Biochemist: How does a binder grip a patch of methionines, cysteines and glycines, where sulfur-bearing side chains lie beside exposed backbone and a few charges?

Structural biologist: That is the problem posed by this HMA domain-containing protein from Lachnospiraceae. Every structure and outcome here is a model's prediction, untested by experiment.

Biochemist: The target sequence is MVSDSGDITFHKGDKLHIVIDGMMCGMCESHIKDAIRKAVPEAKDVTASHESGEAGFTMAEEENREVLIGKLHAAIDPLGYRIIGDIGVKH

The starting minibinder, our first template, is SRRDEIIRRLRGLSFMEFNRIMRRYREEFRGEFGRRAIRSYADNYVRRHPEFRDDFDEYRRNMERYLQ

Computed backbone of the complex, before any changes:
């Protein structure tokens, strides 16, 4: 795993992984996926599973790590779900 | 009763709000009261939107376990 501590960005093709507490069924999954698409309209392969408590998507364009993480929190946190730990790239 | 009034008011919430409230106030909804609240909400929702029946069956199982 390589980290660019100076100019940290998420790159095109990065597969982001989000651990989320509070998804209880398919309706919760749909809400999370909609929140992700709202925060990252260009996101590809958006997924959410209440069985695993995980959501994810693939970056279509590069974006600053802190800006993107902020957008995801802004879209998801108000729904009453809790993002657990750091949002990062799954390898 | 007071519990009946609460359950009636919960039915007016969107699912997102309902789920948030049930999780936020876990202690108040433990046991039979929580099971009644979930059943009442789910039955009302599914009556209006039958396509969500399976989702609510799953929600009830998972949320009832969470509320124990």
């Amino acid at each position: 795993m390589v980290s660019d501590s100076g100019d940290i960005t998420f790159h095109k093709g990065d597969k982001l992984h989000i651990v989320i507490d509070g998804m209880m069924c398919g309706m919760c999954e749909s809400h999370i996926k909609d929140a992700i698409r709202k925060a990252v309209p260009e996101a590809k392969d958006v997924t959410a599973s209440h069985e695993s408590g995980e959501a994810g998507f693939t970056m279509a364009e590069e974006e600053n790590r802190e800006v993107l993480i902020g957008k995801l929190h802004a879209a998801i946190d108000p729904l009453g779900y809790r993002i657990i730990g750091d949002i990062g790239v799954k390898h | 009763s007071r519990r009946d009034e609460i359950i009636r008011r919960l039915r007016g919430l969107s699912f997102m709000e309902f789920n948030r409230i049930m999780r936020r106030y876990r202690e108040e909804f433990r046991g039979e009261f929580g099971r009644r609240a979930i059943r009442s909400y789910a039955d009302n929702y599914v009556r209006r939107h039958p396509e969500f029946r399976d989702d609510f069956d799953e929600y009830r199982r998972n949320m009832e376990r969470y509320l124990q």

What do the binder changes F15W, D55V and M63F do?

Structural biologist: The variant scores far below the template. Phe15 on helix 2 lies against target Cys25, Met27, Cys28 and His31, while Asp55 and Met63 on helix 4 meet target Met27 and Met24, respectively. No reliable binding mode emerges, so crowding by the larger rings is only a guess.

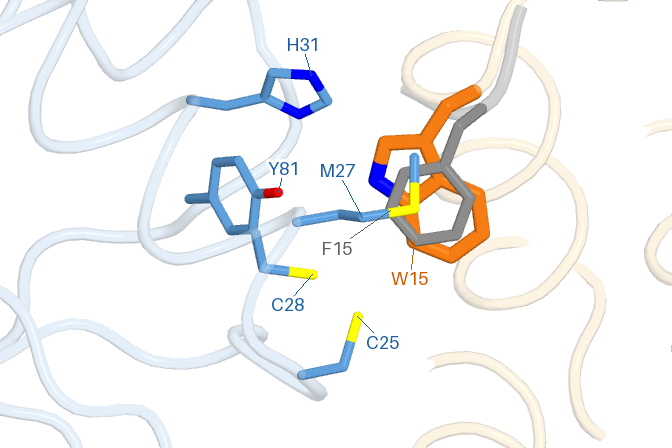
F15W laid onto the template's pose, with the old side chain gray, the new one orange, and target Cys25, Met27, Cys28, His31 and Tyr81 blue. Throughout, dashed lines are the polar contacts of just the one model drawn; the discussion ignores those that don't recur across predictions.

Biochemist: What about N19H with E64I?

Structural biologist: That ranks better and becomes the template. Asn19 on helix 2 only grazes the target, whereas His19 hydrogen-bonds to the backbone of target Gly22 and rests against target Met24 and Tyr81. An imidazole offers both polar atoms and a flat packing face. Position 64 makes no lasting contact either way, so His19 is the likelier cause, though it isn't isolated.

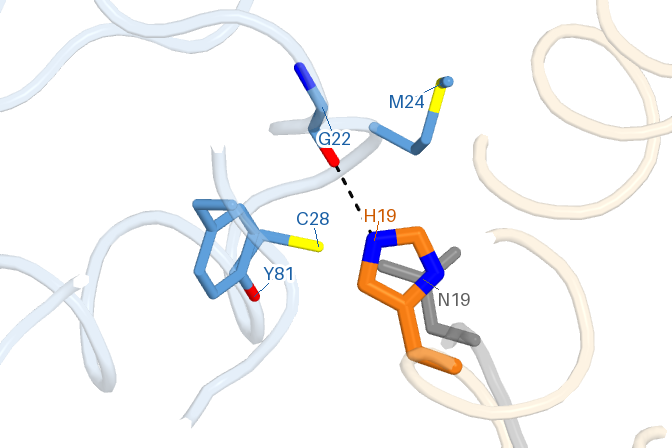
N19H beside target Gly22, Met24, Cys28 and Tyr81.

Biochemist: And E58R with N62H, on helix 4?

Structural biologist: The predicted effect is negative. Arg58 turns a like-charge encounter with target Glu51 into a salt bridge, but gives up Glu58's hydrogen bond and packing with target His50. His62 still touches target Met24 without Asn62's hydrogen bond to its backbone. Those losses may outweigh both the bridge and a new bond from binder Asp55 to target Gly26.

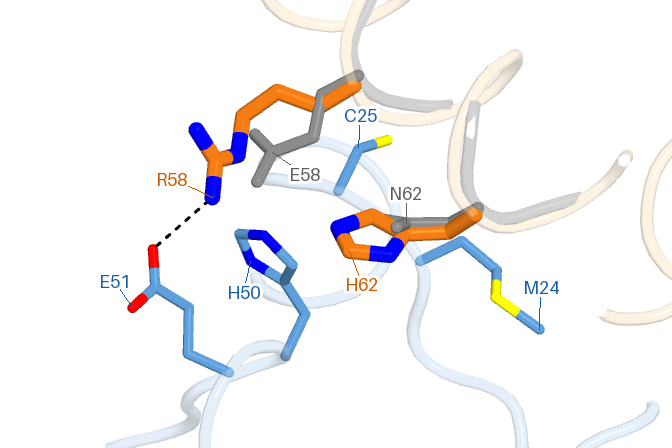
E58R and N62H near target Met24, Cys25, His50 and Glu51.

Biochemist: How do E32D, F52D and R60A fare?

Structural biologist: They score above the template, and all are carried forward. Loop residue 52 touches target Met27 as either phenylalanine or aspartate, and positions 32 and 60 have no steady partner on the target. Binder His19 and Tyr59 gain packing with target Cys28, suggesting a subtle reseating, but the contacts don't reveal which change is responsible.

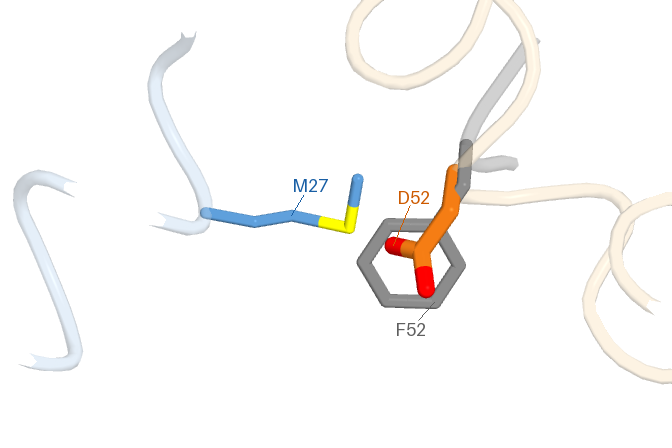
F52D next to target Met27.

Biochemist: What happens with F15Y and R20Y?

Structural biologist: Predicted affinity is much lower, and the binder has no dependable placement. In the template, Phe15 meets target Met27, Cys28 and His31, and Arg20 on helix 2 lies over target Leu79 and Gly80. Burying a hydroxyl at position 15 could be costly, but either tyrosine might be responsible.

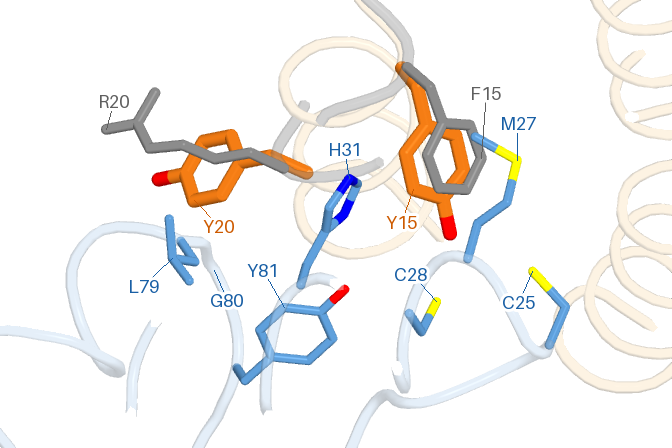
F15Y and R20Y with target Met27, Cys28, His31, Leu79 and Gly80.

Biochemist: Suppose the step is R20F, Y59F and M63Y.

Structural biologist: It ranks far worse, with no trustworthy complex to inspect. Besides Arg20, it alters Tyr59, which covers target Met24, Cys25 and Cys28, and Met63, another neighbor of target Met24. A rigid ring may fit poorly where a flexible methionine sits, although this step alone can't establish that.

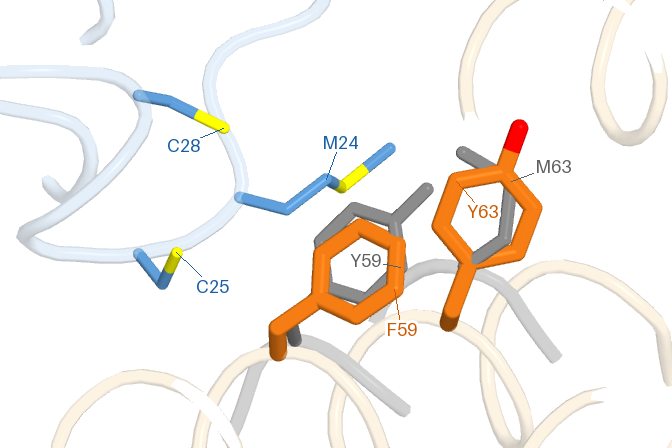
Y59F and M63Y beside target Met24, Cys25 and Cys28.

Biochemist: And R20S, E58D and M63L?

Structural biologist: The predicted effect is strongly negative. Ser20 scarcely reaches target Leu79 and Gly80, and Asp58, a methylene shorter than glutamate, loses the hydrogen bond to target His50. Leu63 retains contact with target Met24. Lost reach at positions 20 and 58 is a plausible explanation.

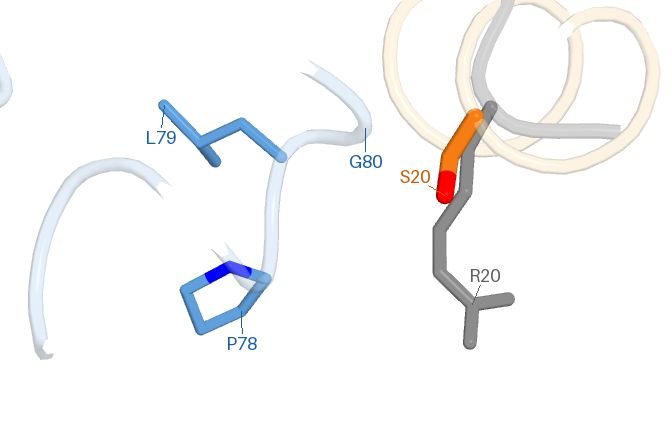
R20S near target Pro78, Leu79 and Gly80.

Biochemist: Where do R23H, D52Q and N62M land?

Structural biologist: Far below the template. Arg23 on helix 2 forms a salt bridge with target Asp21 and hydrogen-bonds to the backbones of target Asp21 and Gly80. Histidine is shorter and mostly neutral, so it probably can't do the same. Methionine also lacks the amide that Asn62 offers target Met24. With the docking uncertain, I can't say whether Gln52 still meets target Met27.

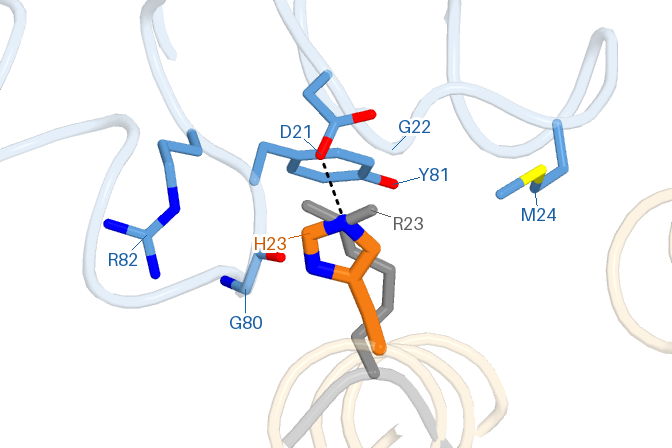
R23H with target Asp21, Gly22, Gly80 and their neighbors.

Biochemist: What comes of F15Y, M16Q and F56I?

Structural biologist: A much lower predicted affinity. Tyr15 keeps target Met27 and Cys28 but loses His31. Gln16 hydrogen-bonds to that histidine while surrendering Met16's contact with target Leu79. Unlike Phe56, Ile56 only brushes target Met27, and binder Asp52 loses it too. Thinner nonpolar packing seems to outweigh the added bond.

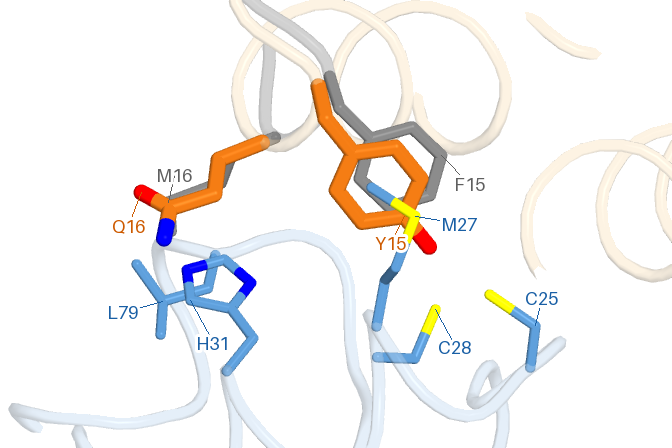
F15Y and M16Q near target Met27, Cys28, His31 and Leu79.

Biochemist: How about F15V with R23H?

Structural biologist: That pair ranks far worse and yields no convincing bound structure. Valine probably can't span target Met27, Cys28 and His31 as the phenyl ring does, while histidine again puts the salt bridge to target Asp21 at risk.

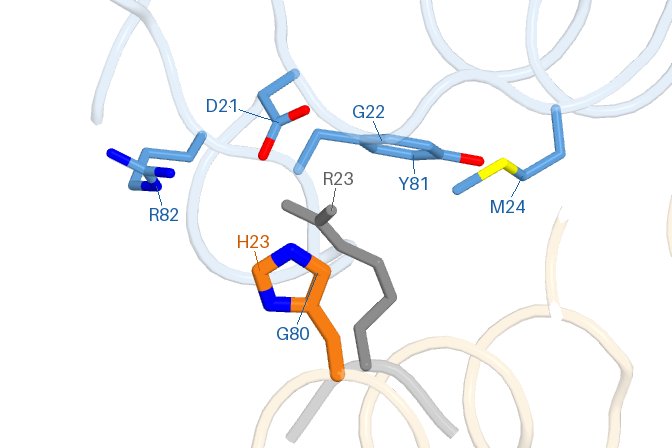
R23H beside target Asp21, Gly22, Gly80 and Tyr81.

Biochemist: And F15W with E58P?

Structural biologist: It scores far below the template, without a settled orientation. Tryptophan may overfill Phe15's place by target Cys28. Proline removes the carboxylate that bonds to target His50 and, lacking a backbone NH, could distort helix 4.

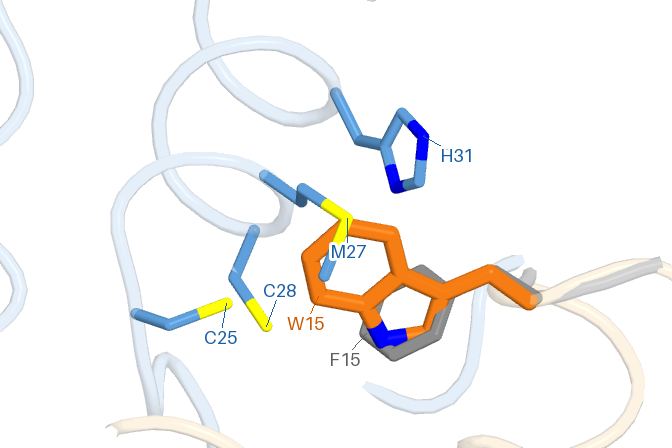
F15W laid onto the template's pose, with target Cys25, Met27, Cys28 and His31.

Biochemist: What is the effect of R23H, D55N and N62R?

Structural biologist: Strongly negative, by prediction. The original residues engage target Asp21, Met27 and Met24, respectively, and their replacements can't be placed reliably. Every His23 variant shares that uncertainty, which casts suspicion on it, though it always arrives with other changes.

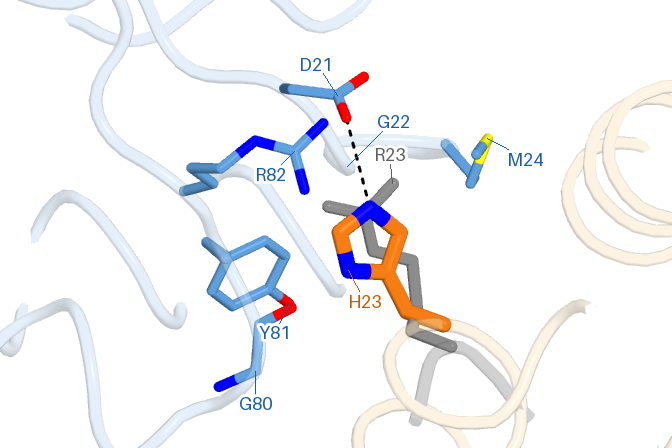
R23H near target Asp21, Gly22, Met24 and Gly80.

Biochemist: Then R23F, F56R and E58G?

Structural biologist: The design ranks far worse. Phe23 spreads over target Asp21, Gly22, Gly80, Tyr81 and Arg82, but makes none of arginine's polar bonds. Gly58 loses target His50. Arg56 still touches target Met27, while binder Tyr45, Asp52 and Asp55 let go of it, Asp55 shifting to target Cys25 and Gly26. The new contacts apparently can't replace the old ones.

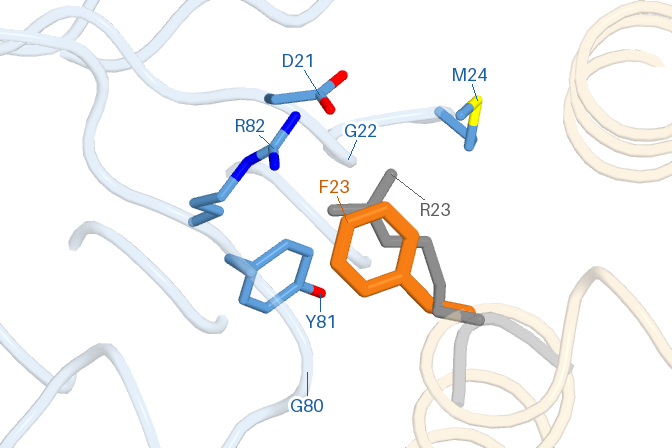
R23F with target Asp21, Gly22, Gly80, Tyr81 and Arg82.

Biochemist: What do E58Q and M63F give?

Structural biologist: Predicted affinity is far lower, with no credible docking. Glutamine should ease repulsion from target Glu51 and could still bond to target His50, so I suspect the ring beside target Met24. That fits the earlier aromatic replacements of Met63, but losing Glu58 may also matter.

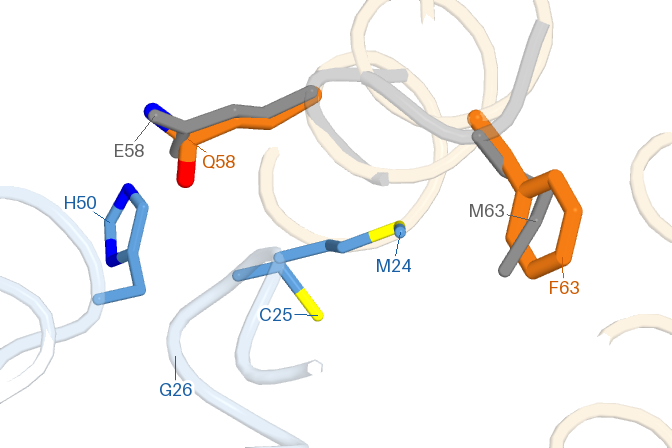
E58Q and M63F near target Met24, Cys25, Gly26 and His50.

Biochemist: And H19N with Y45L?

Structural biologist: This step scores far below the template. Back as asparagine, residue 19 loses the bond to target Gly22 and only skims target Cys28 and Tyr81. Leu45 on helix 3 lacks tyrosine's contact with target Met27. Binder Asp52 and Tyr59 also slip off target Met27 and Cys28, respectively, so the smaller residues may loosen the wider interface.

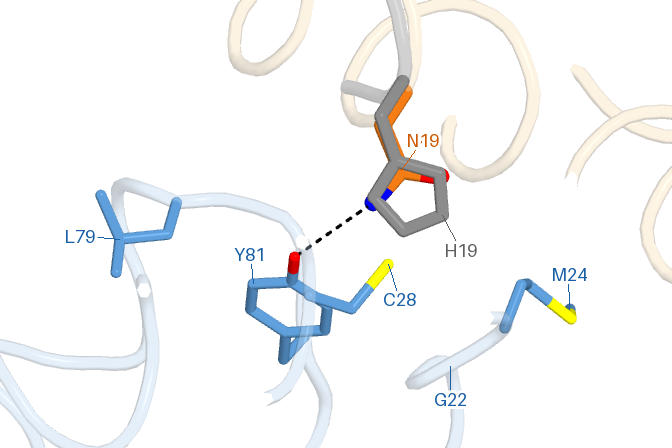
H19N beside target Gly22, Cys28 and Tyr81.

Biochemist: What follows from F15T, H19S and D55Y?

Structural biologist: Predicted affinity is much lower, and the binder's position is left in doubt. Threonine and serine remove two rings from helix 2, one lying against target Met27, Cys28 and His31, the other bonding to target Gly22. Tyr55 adds bulk where aspartate meets target Met27. Gaps, crowding or both could be to blame.

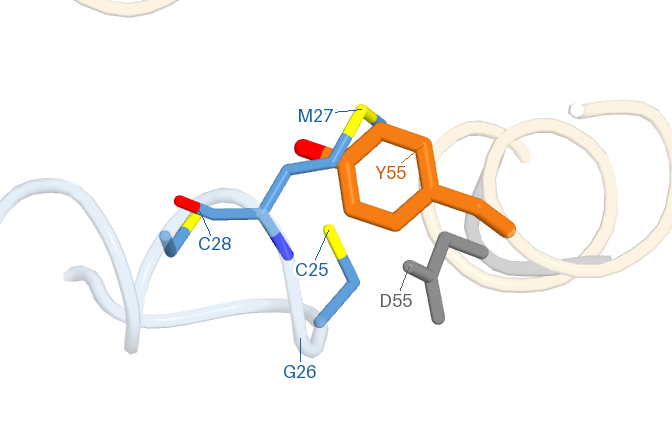
D55Y laid onto the template's pose, with target Cys25, Gly26, Met27 and Cys28.

Biochemist: What about R20F and Y59F together?

Structural biologist: They rank about level with the template, which stays. Phe20 covers target Leu79 and Gly80 as arginine does, and Phe59 keeps target Met24 and Cys25 but not Cys28. Elsewhere, small gains and losses seem to cancel. The earlier step containing this pair differs only by M63Y, which ties that large drop to Tyr63, at least in this combination.

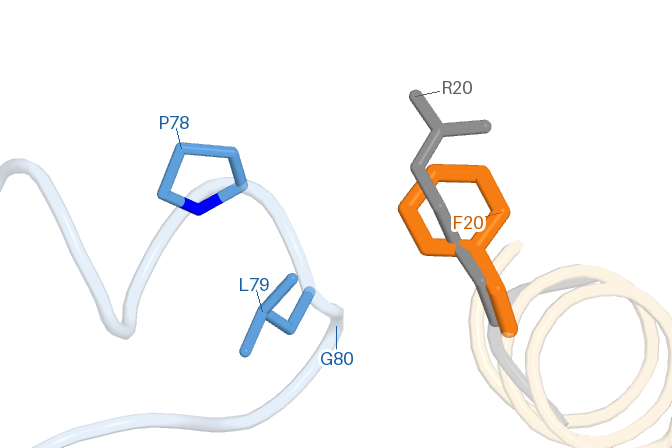
R20F next to target Pro78, Leu79 and Gly80.

Biochemist: How do M16T, Y41F and F56M compare?

Structural biologist: The predicted effect is positive, and they enter the template. Thr16 on helix 2 hydrogen-bonds to target His31, which Met16 merely touches, and keeps target Leu79, which Gln16 loses. Its hydroxyl and methyl may suit that mixed surface. Met56 preserves contact with target Met27, position 41 has no steady contact before or after, and His19 loses target Cys28. No single change can be credited.

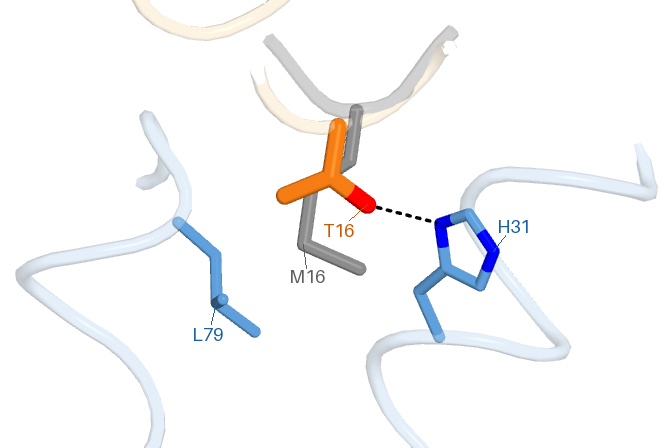
M16T beside target His31 and Leu79.

Biochemist: Which design ranks best overall?

Structural biologist: That one, which scores far above the starting design. It carries M16T, N19H, E32D, Y41F, F52D, F56M, R60A and E64I, and its sequence is SRRDEIIRRLRGLSFTEFHRIMRRYREEFRGDFGRRAIRSFADNYVRRHPEDRDDMDEYARNMIRYLQ

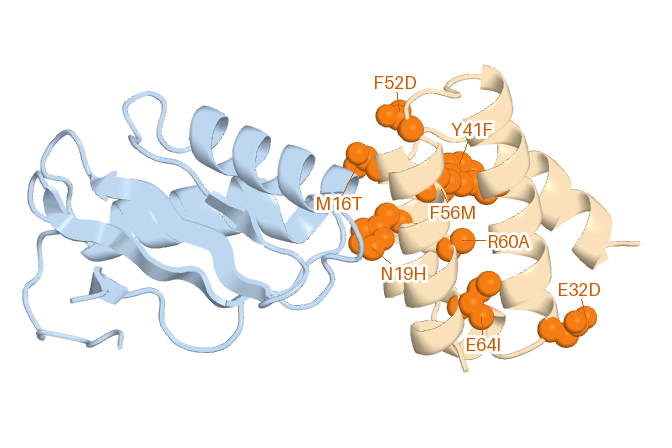
The whole final complex, with the target pale blue, the binder pale orange, and side chains that differ from the start as orange spheres.

Biochemist: So what does this target want from a binder?

Structural biologist: The predictions favor close packing around its methionines and cysteines, edged with polar bonds. On binder helix 2, that means Phe15 against target Met27, Cys28 and His31, His19 bonding to the backbone of target Gly22, and a long, positive Arg23 for target Asp21 and Gly80. Threonine fits at 16, while 20 seems to need enough reach to cover target Gly80.

On helix 4, they favor Glu58 beside target His50, and an aromatic ring at 59, the amide of Asn62, a flexible Met63 and Tyr66 around target Met24. Binder Tyr45, Asp55 and Met56 gather around target Met27.

They argue against replacing Phe15, Arg23 or Glu58, shrinking positions 19 and 20, putting a ring at 63, or giving up hydrogen bonds to the target's backbone. Because the changes come in groups, most of these preferences remain inferences.